User: My target is the ParE1/3/4 toxin from Phyllobacterium, and my binder is a nanobody.

Target sequence: MNYRILFHPRAEQDLIDLHRYIQESAGTVRALAYLSAIKAFCMSLATFPERGTVRDDIMQGIRIIGFKRTVSVAFLVKSDTVLILGVFYGGRNIAHDTFEDRD

Starting nanobody: DVQLVESGGGLVQAGGSLRLSCAASGFTFSNSYMYWGRQAPGKGREWVSGISLAGIITAYASSVKGRFTISRDNAKNTLYLQMNNLKPEDTALYYCARDKGKYLVTDEPDFDHWGQGTQVTVSS

Backbone model:
């Protein structure tokens, strides 16, 4: 079963911020490769999307899944869609207020 | 009034390339998700590609992935489609479209406005 993948505009901003962070620490080539890998990972949630850890304490139904031990992807699974809500660097504390205005 | 005006179509040999442009006016271009669609003779409309507000998330129909590249220049209110390695099956009227939805859709969206289109004809 293939789910439709949707991206919240704040998730795009998260990707922009993360790209800048990695570019500053590891250079342009590595940053672009990493960004591409994150996007491909998000698209892979179209199949078997009920993965990761459910964090109802943050937002009802939100799932958090790690990518390469350094990035967390936050998403919701609905009947036929996966909504990507955010992309965060692993040291960031993800709390309820992180997702205000994201659903 | 919302206007979307496509250009860059034409006749091209198989294996060739074309770059389509879509000039947008009458709305805040940078706040709209933008899409390319096409309609071959005798067929329904087909989604081709979509692009996020800042342009860093893109999506493609499987039939064009790896050959077509969508991009946007928000300073010029212009959407682009670079089409490489064209095939006779790519022959169609190509149109750009706007979606006023909240999220980027990475497959076939419901469009609220579209242009008149530009003809692409690929000969074998």
């Amino acid at each position: 079963m293939n789910y439709r993948i949707l991206f919240h505009p704040r998730a795009e901003q998260d990707l922009i911020d993360l790209h800048r962070y990695i570019q500053e620490s590891a250079g342009t080539v590595r940053a672009l490769a990493y960004l591409s890998a994150i996007k491909a990972f998000c698209m892979s949630l179209a199949t078997f999307p009920e993965r990761g850890t459910v964090r109802d304490d943050i937002m009802q139904g939100i799932r958090i899944i790690g990518f390469k031990r350094t990035v967390s992807v936050a998403f919701l699974v609905k009947s036929d869609t996966v909504l990507i809500l955010g992309v965060f660097y692993g040291g960031r504390n993800i709390a309820h207020d992180t997702f205000e205005d994201r659903d | 009034d919302v206007q979307l005006v496509e250009s860059g179509g034409g006749l091209v040999q198989a294996g060739g390339s074309l770059r389509l442009s879509c000039a947008a006016s009458g709305f805040t271009f940078s706040n709209s998700y933008m899409y390319w669609g096409r309609q071959a003779p005798g067929k329904g409309r087909e989604w081709v590609s979509g692009i996020s507000l800042a342009g860093i998330i893109t999506a493609y129909a499987s039939s064009v992935k790896g050959r077509f590249t969508i991009s946007r220049d928000n300073a010029k209110n212009t959407l682009y489609l670079q089409m490489n390695n064209l095939k006779p099956e790519d022959t169609a009227l190509y149109y750009c479209a706007r979606d006023k939805g909240k999220y980027l859709v990475t497959d076939e969206p419901d469009f609220d406005h579209w242009g008149q289109g530009t003809q692409v004809t690929v000969s074998s």

What is the site like?

Expert: It spans a helical face and a neighbouring strand. With each chain numbered sequentially, without an antibody scheme, the binder's CDR2 loop cups target Glu12 with hydrogen bonds from Ser52 and the backbone of residues 53 to 56. CDR3 lies along the target strand from Arg4 to Phe7. These structures and all the binding effects, however plausible, are computed rather than measured.

User: True or false: in the first round, E108N changes predicted binding very little.

Expert: False; predicted binding improves, and this becomes the working design. Binder Asn108 keeps the backbone hydrogen bond that glutamate makes to target Arg4, while binder Asp107 trades its salt bridge and packing with Arg4 for a backbone hydrogen bond. That exchange does not clearly explain the gain.

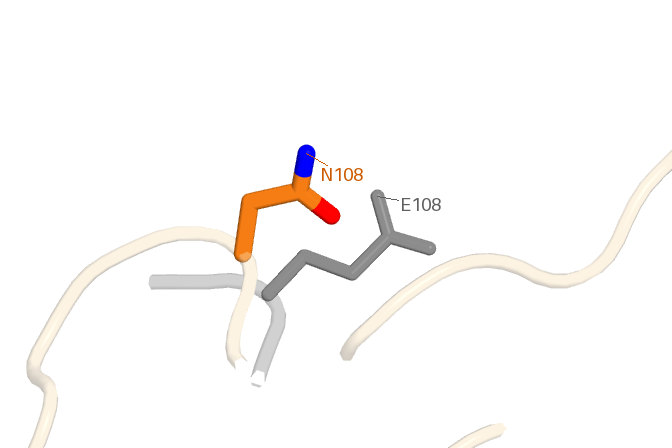
E108N is shown with the old side chain gray and the new one orange; target residues, blue in close-ups, are too distant to appear here. These views use one predicted model apiece and draw its polar contacts as dashes; the description keeps to bonds found in a majority of the models.

User: Does A54H leave affinity intact?

Expert: Yes, predicted affinity is about the same. Binder His54 keeps the backbone bond to target Glu12 and adds contact with Glu12 and Ile16. The extra surface brings no evident benefit, so Ala54 stays.

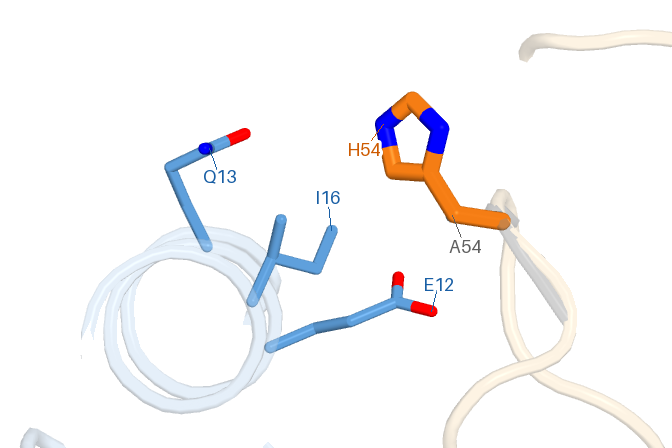
A54H is shown with target Glu12, Gln13 and Ile16.

User: What verdict would you give L104W?

Expert: Unfavourable; modelled binding falls sharply. Like leucine, binder Trp104 pairs its backbone with target Phe7 and rests against that residue, but binder Tyr103 loses its own Phe7 contact. The bulky indole may crowd this stretch.

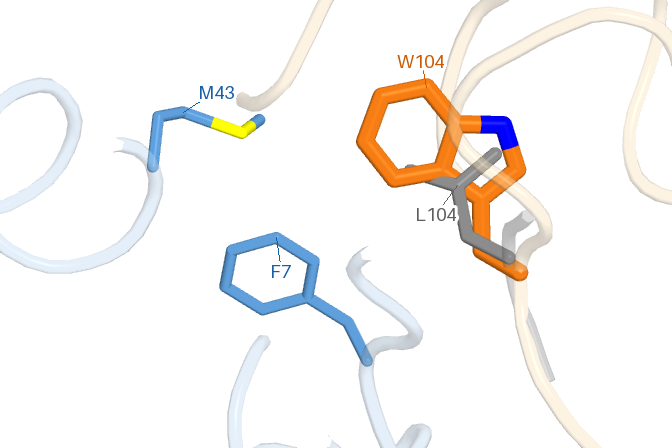
L104W is shown with target Phe7 and Met43.

User: Claim: G55R makes a better binder than the working design. Agree or disagree?

Expert: Disagree; it is predicted to bind worse. Binder Gly55 hydrogen-bonds to target Glu12 through its backbone, whereas arginine only grazes it, despite the opposite charge. Binder Ile56 gains contact with target Leu35, but the loop may need a backbone shape that glycine adopts more easily.

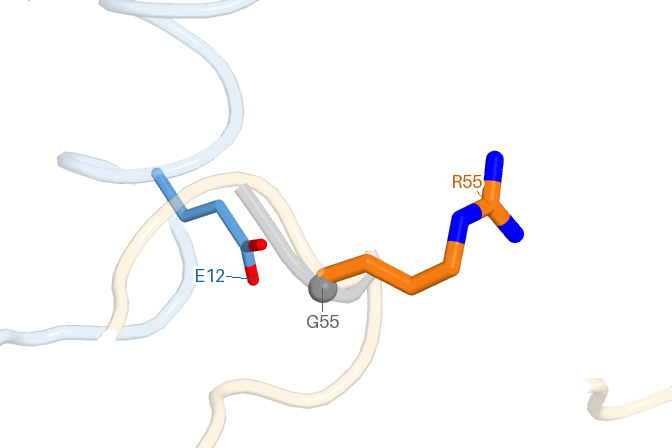
G55R is shown with target Glu12.

User: How does G55L+D107G stack up against the working design?

Expert: Far behind it in predicted binding. The original residues make backbone bonds to target Glu12 and Arg4, respectively, but the variant cannot be placed reliably on the target. There are no new contacts to interpret, and neither mutation can be blamed alone.

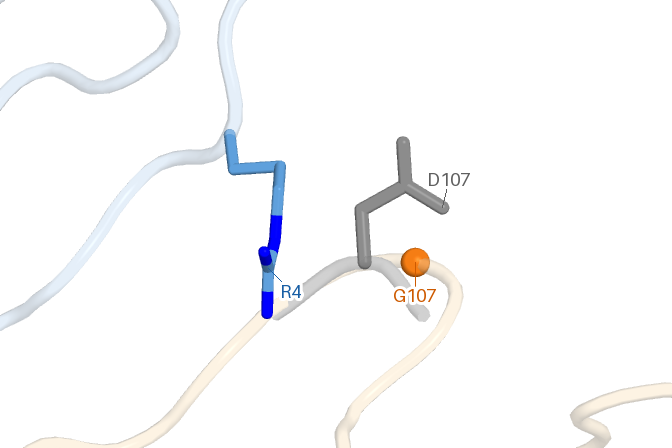
D107G is shown with target Arg4.

User: True or false: Y103F makes little difference to binding.

Expert: False; computed binding deteriorates. Binder Phe103 retains tyrosine's contacts with target Leu6, Phe7, His8 and Leu83 and adds Leu85, while binder Lys102 reaches target His8. However, the hydrogen bond to the backbone of target Asp103 disappears, suggesting that the tyrosine hydroxyl is worth more than the added packing.

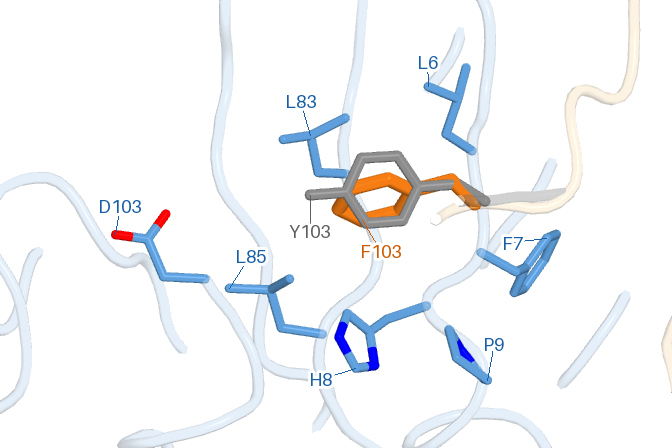
Y103F is shown with target Leu6, Phe7, His8, Leu83, Leu85 and Asp103.

User: Does affinity hold up with A54K?

Expert: Yes, it is expected to stay level. Binder Lys54 preserves the backbone bond to target Glu12, lies against Glu12 and Ile16, and hydrogen-bonds to target Gln13. Restraining a flexible side chain may offset those additions. The working design keeps alanine.

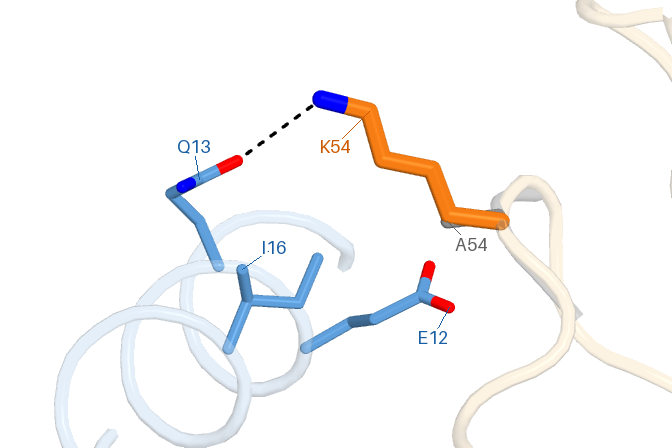
A54K is shown with target Glu12, Gln13 and Ile16.

User: What is your verdict on A54F?

Expert: Unfavourable; predicted binding drops a long way. Binder Phe54 keeps the backbone bond and touches target Glu12 and Ile16, as histidine and lysine do, so these contacts do not explain the drop. Binder Leu104 loses its packing against target Phe7, hinting that this nonpolar ring shifts how the nanobody sits.

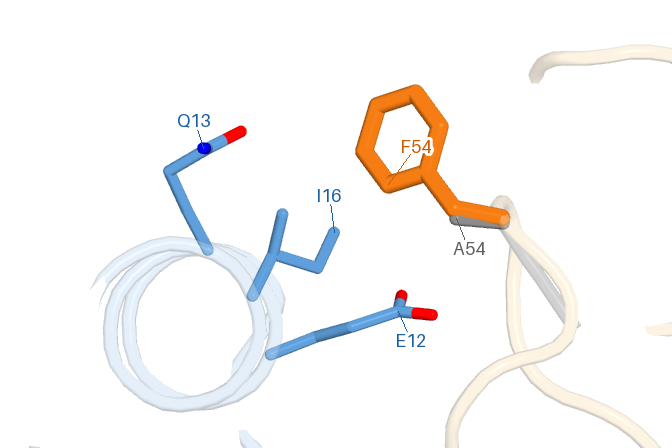
A54F is shown with target Glu12, Gln13 and Ile16.

User: Claim: L53I+G55E binds better than the working design. Do you agree?

Expert: No; it is modelled to bind far worse. Binder positions 53, 55 and 56 lose their backbone bonds to target Glu12, although binder Ile56 picks up target Leu35. Glutamate may repel Glu12, and beta-branched isoleucine may distort the loop, but this round cannot separate the two.

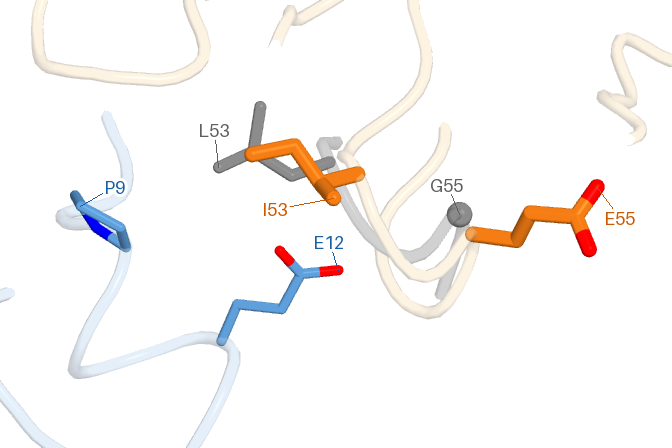
L53I+G55E is shown with target Pro9 and Glu12.

User: Where does N108E+P109V stand against the working design?

Expert: Far behind on computed binding. Binder Asn108 bonds to target Arg4 through its backbone and Pro109 brushes it; neither replacement holds a lasting contact. Binder Ile57 leaves target Glu12 and Leu15, and binder Tyr103 loses its bond to target Asp103. Binder Asp107 regains its Arg4 salt bridge and binder Leu53 meets target Pro9. Such scattered changes suggest a shifted pose, which cannot be pinned on either mutation.

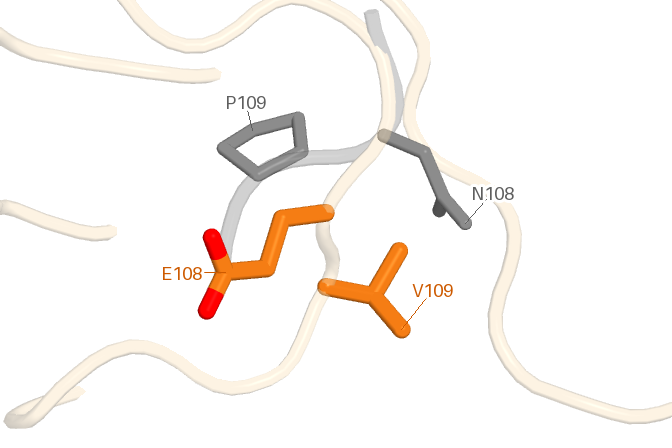
N108E+P109V is shown with the old binder laid onto the new pose and no target residue near enough to draw.

User: True or false: I56F+D107E hardly changes binding.

Expert: False; predicted binding improves, and both mutations join the working design. Binder Phe56 keeps isoleucine's backbone bonds to target Glu12 and Lys39 and its packing with Glu12, Leu15 and Ile16, then extends across the helices to His19 and Leu35. The longer binder Glu107 keeps the backbone bond to target Arg4 and also leans against it. Either or both could supply the gain.

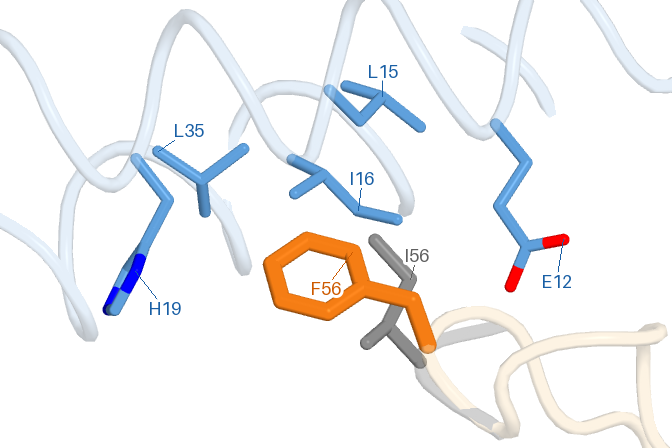
I56F is shown with target Glu12, Leu15, Ile16, His19 and Leu35.

User: Is affinity preserved with E107W?

Expert: No, predicted affinity drops steeply. Binder Trp107 still touches target Arg4 but loses the backbone bond to it, and binder Leu53 loses its bond to target Glu12. Accommodating the large ring may disturb both loops.

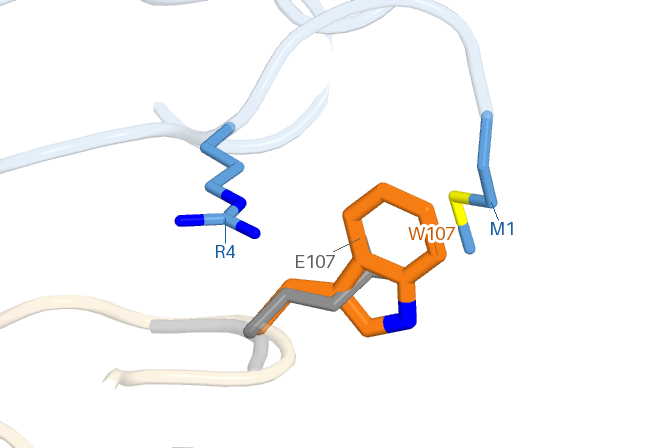
E107W is shown with target Met1 and Arg4.

User: How would you judge L104F?

Expert: Favourably; modelled binding goes up, and Phe104 is carried forward. It has the same backbone pairing and packing with target Phe7 as leucine, so the contacts alone do not explain the gain. Plausibly a phenyl ring fits that aromatic neighbour better than leucine, without tryptophan's bulk.

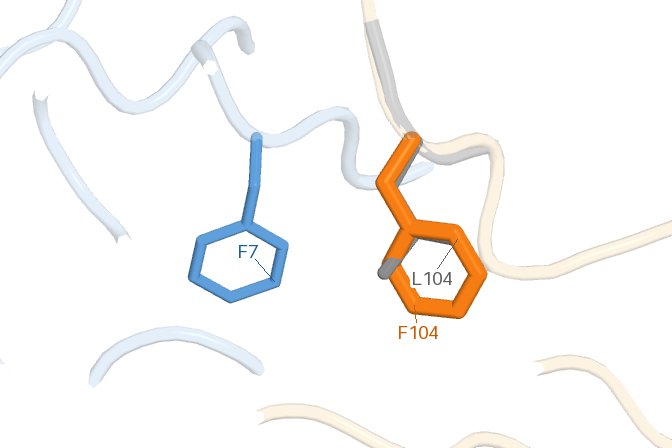
L104F is shown with target Phe7.

User: Claim: Y103I improves on this working design. Agree or disagree?

Expert: Disagree; it is expected to bind worse. Binder Ile103 still meets target Leu6, His8 and Leu83, but its side chain cannot hydrogen-bond to target Asp103. Phenylalanine shares that loss, which strengthens the case for the hydroxyl.

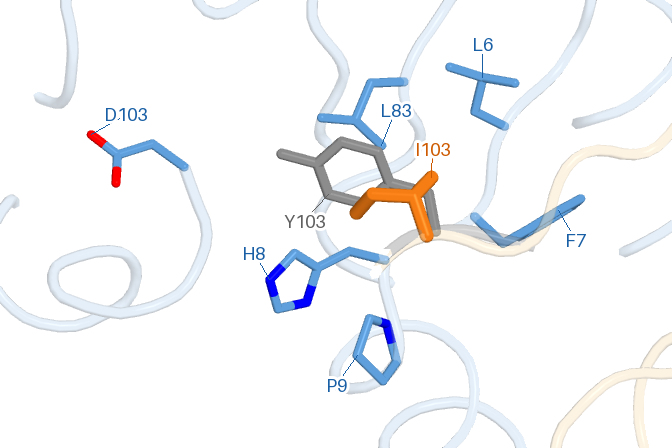
Y103I is shown with target Leu6, Phe7, His8, Pro9, Leu83 and Asp103.

User: How does the reversal F56I compare with the working design?

Expert: Roughly level in predicted binding, so Phe56 stays. Binder Ile56 gives up target His19 but holds the other contacts, including Leu35. The ring therefore seems dispensable, which hints that D107E mattered in the earlier pair, though binder position 104 has changed since.

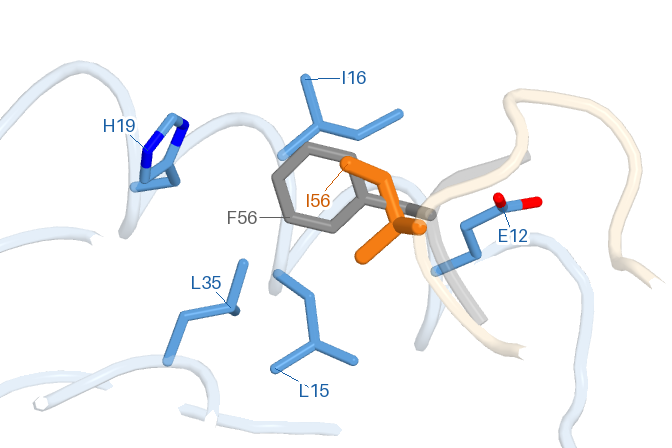
F56I is shown with target Glu12, Leu15, Ile16, His19 and Leu35.

User: True or false: F104S has little effect on binding.

Expert: False; computed binding deteriorates severely. Binder Phe104 sits against target Phe7, whereas the serine variant has no dependable bound arrangement. A small polar side chain probably cannot provide the hydrophobic cover this spot needs.

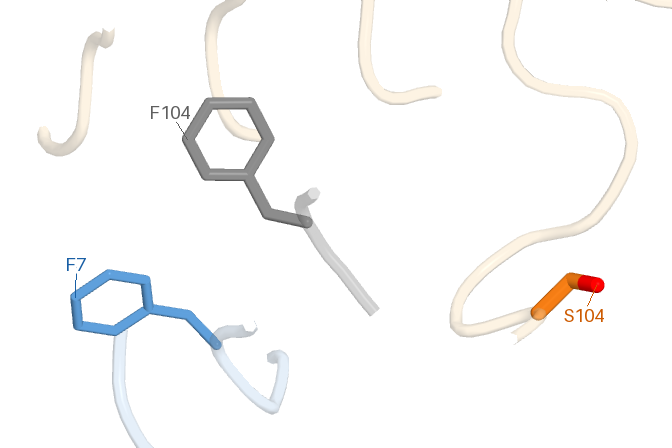
F104S is shown with target Phe7, the variant laid onto the earlier design's pose.

User: Does N108D leave affinity intact?

Expert: Yes, predicted affinity is about unchanged, and Asn108 stays. Binder Asp108 is similar in size and makes the same backbone bond to target Arg4. Its negative charge offers no apparent advantage.

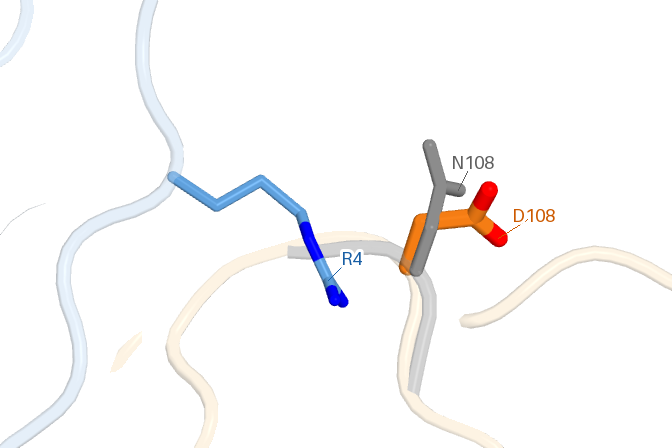
N108D is shown with target Arg4.

User: What verdict does I57L get?

Expert: Neutral; modelled binding is flat, so Ile57 remains. Binder Leu57 still touches target Phe7 and Glu12 but swaps Leu15 for Lys39, which binder Phe56 now rests against too. Binder Gly55 loses its backbone bond to target Glu12, and the gains and losses may cancel.

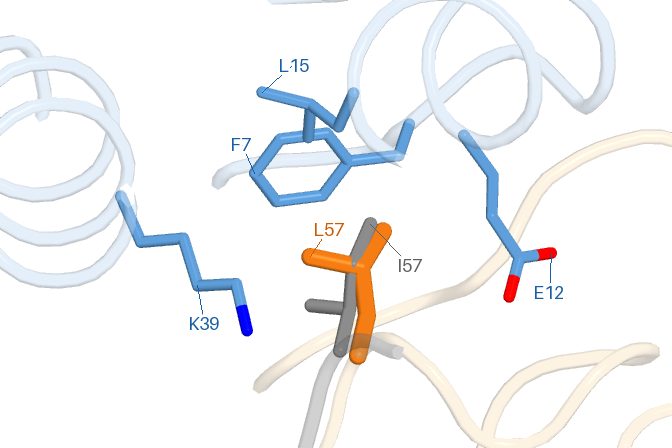
I57L is shown with target Phe7, Glu12, Leu15 and Lys39.

User: Which design is best overall?

Expert: The working design carrying I56F+L104F+D107E+E108N. It is predicted to bind far better than the start, with a confidently modelled interface.

Final sequence: DVQLVESGGGLVQAGGSLRLSCAASGFTFSNSYMYWGRQAPGKGREWVSGISLAGFITAYASSVKGRFTISRDNAKNTLYLQMNNLKPEDTALYYCARDKGKYFVTENPDFDHWGQGTQVTVSS

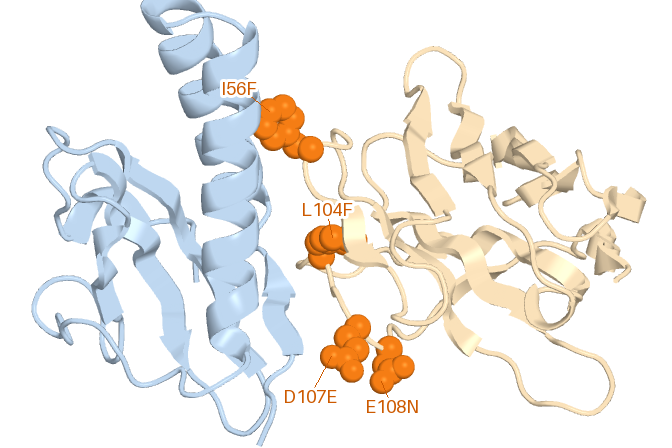
The whole final complex is shown with the target pale blue, the binder pale orange and the side chains that differ from the start as orange spheres.

User: So what does this target want from a binder?

Expert: The predictions favour a CDR2 loop that surrounds target Glu12 with Ser52 and backbone hydrogen bonds, with glycine at binder position 55. Alanine suffices at 54, where histidine and lysine are tolerated. Hydrophobic residues cover the helical face: phenylalanine or isoleucine at binder 56, and isoleucine or leucine at 57.

In CDR3, they favour backbone pairing of binder residues 104 and 106 with target Phe7 and Ile5. The binder does best with tyrosine at 103, offering both packing and a hydroxyl, and phenylalanine at 104. Near target Arg4, the favoured arrangement uses backbone bonds, with glutamate at binder 107 and asparagine or aspartate at 108.

The predictions argue against arginine at binder 55, phenylalanine at 54, loss of the hydroxyl at 103, serine at 104, and tryptophan at 104 or 107. Paired mutations replacing binder Gly55 or Pro109 also fare poorly. Extra contacts alone do not reliably improve predicted binding, so a new side chain is best judged by whether both loops stay seated.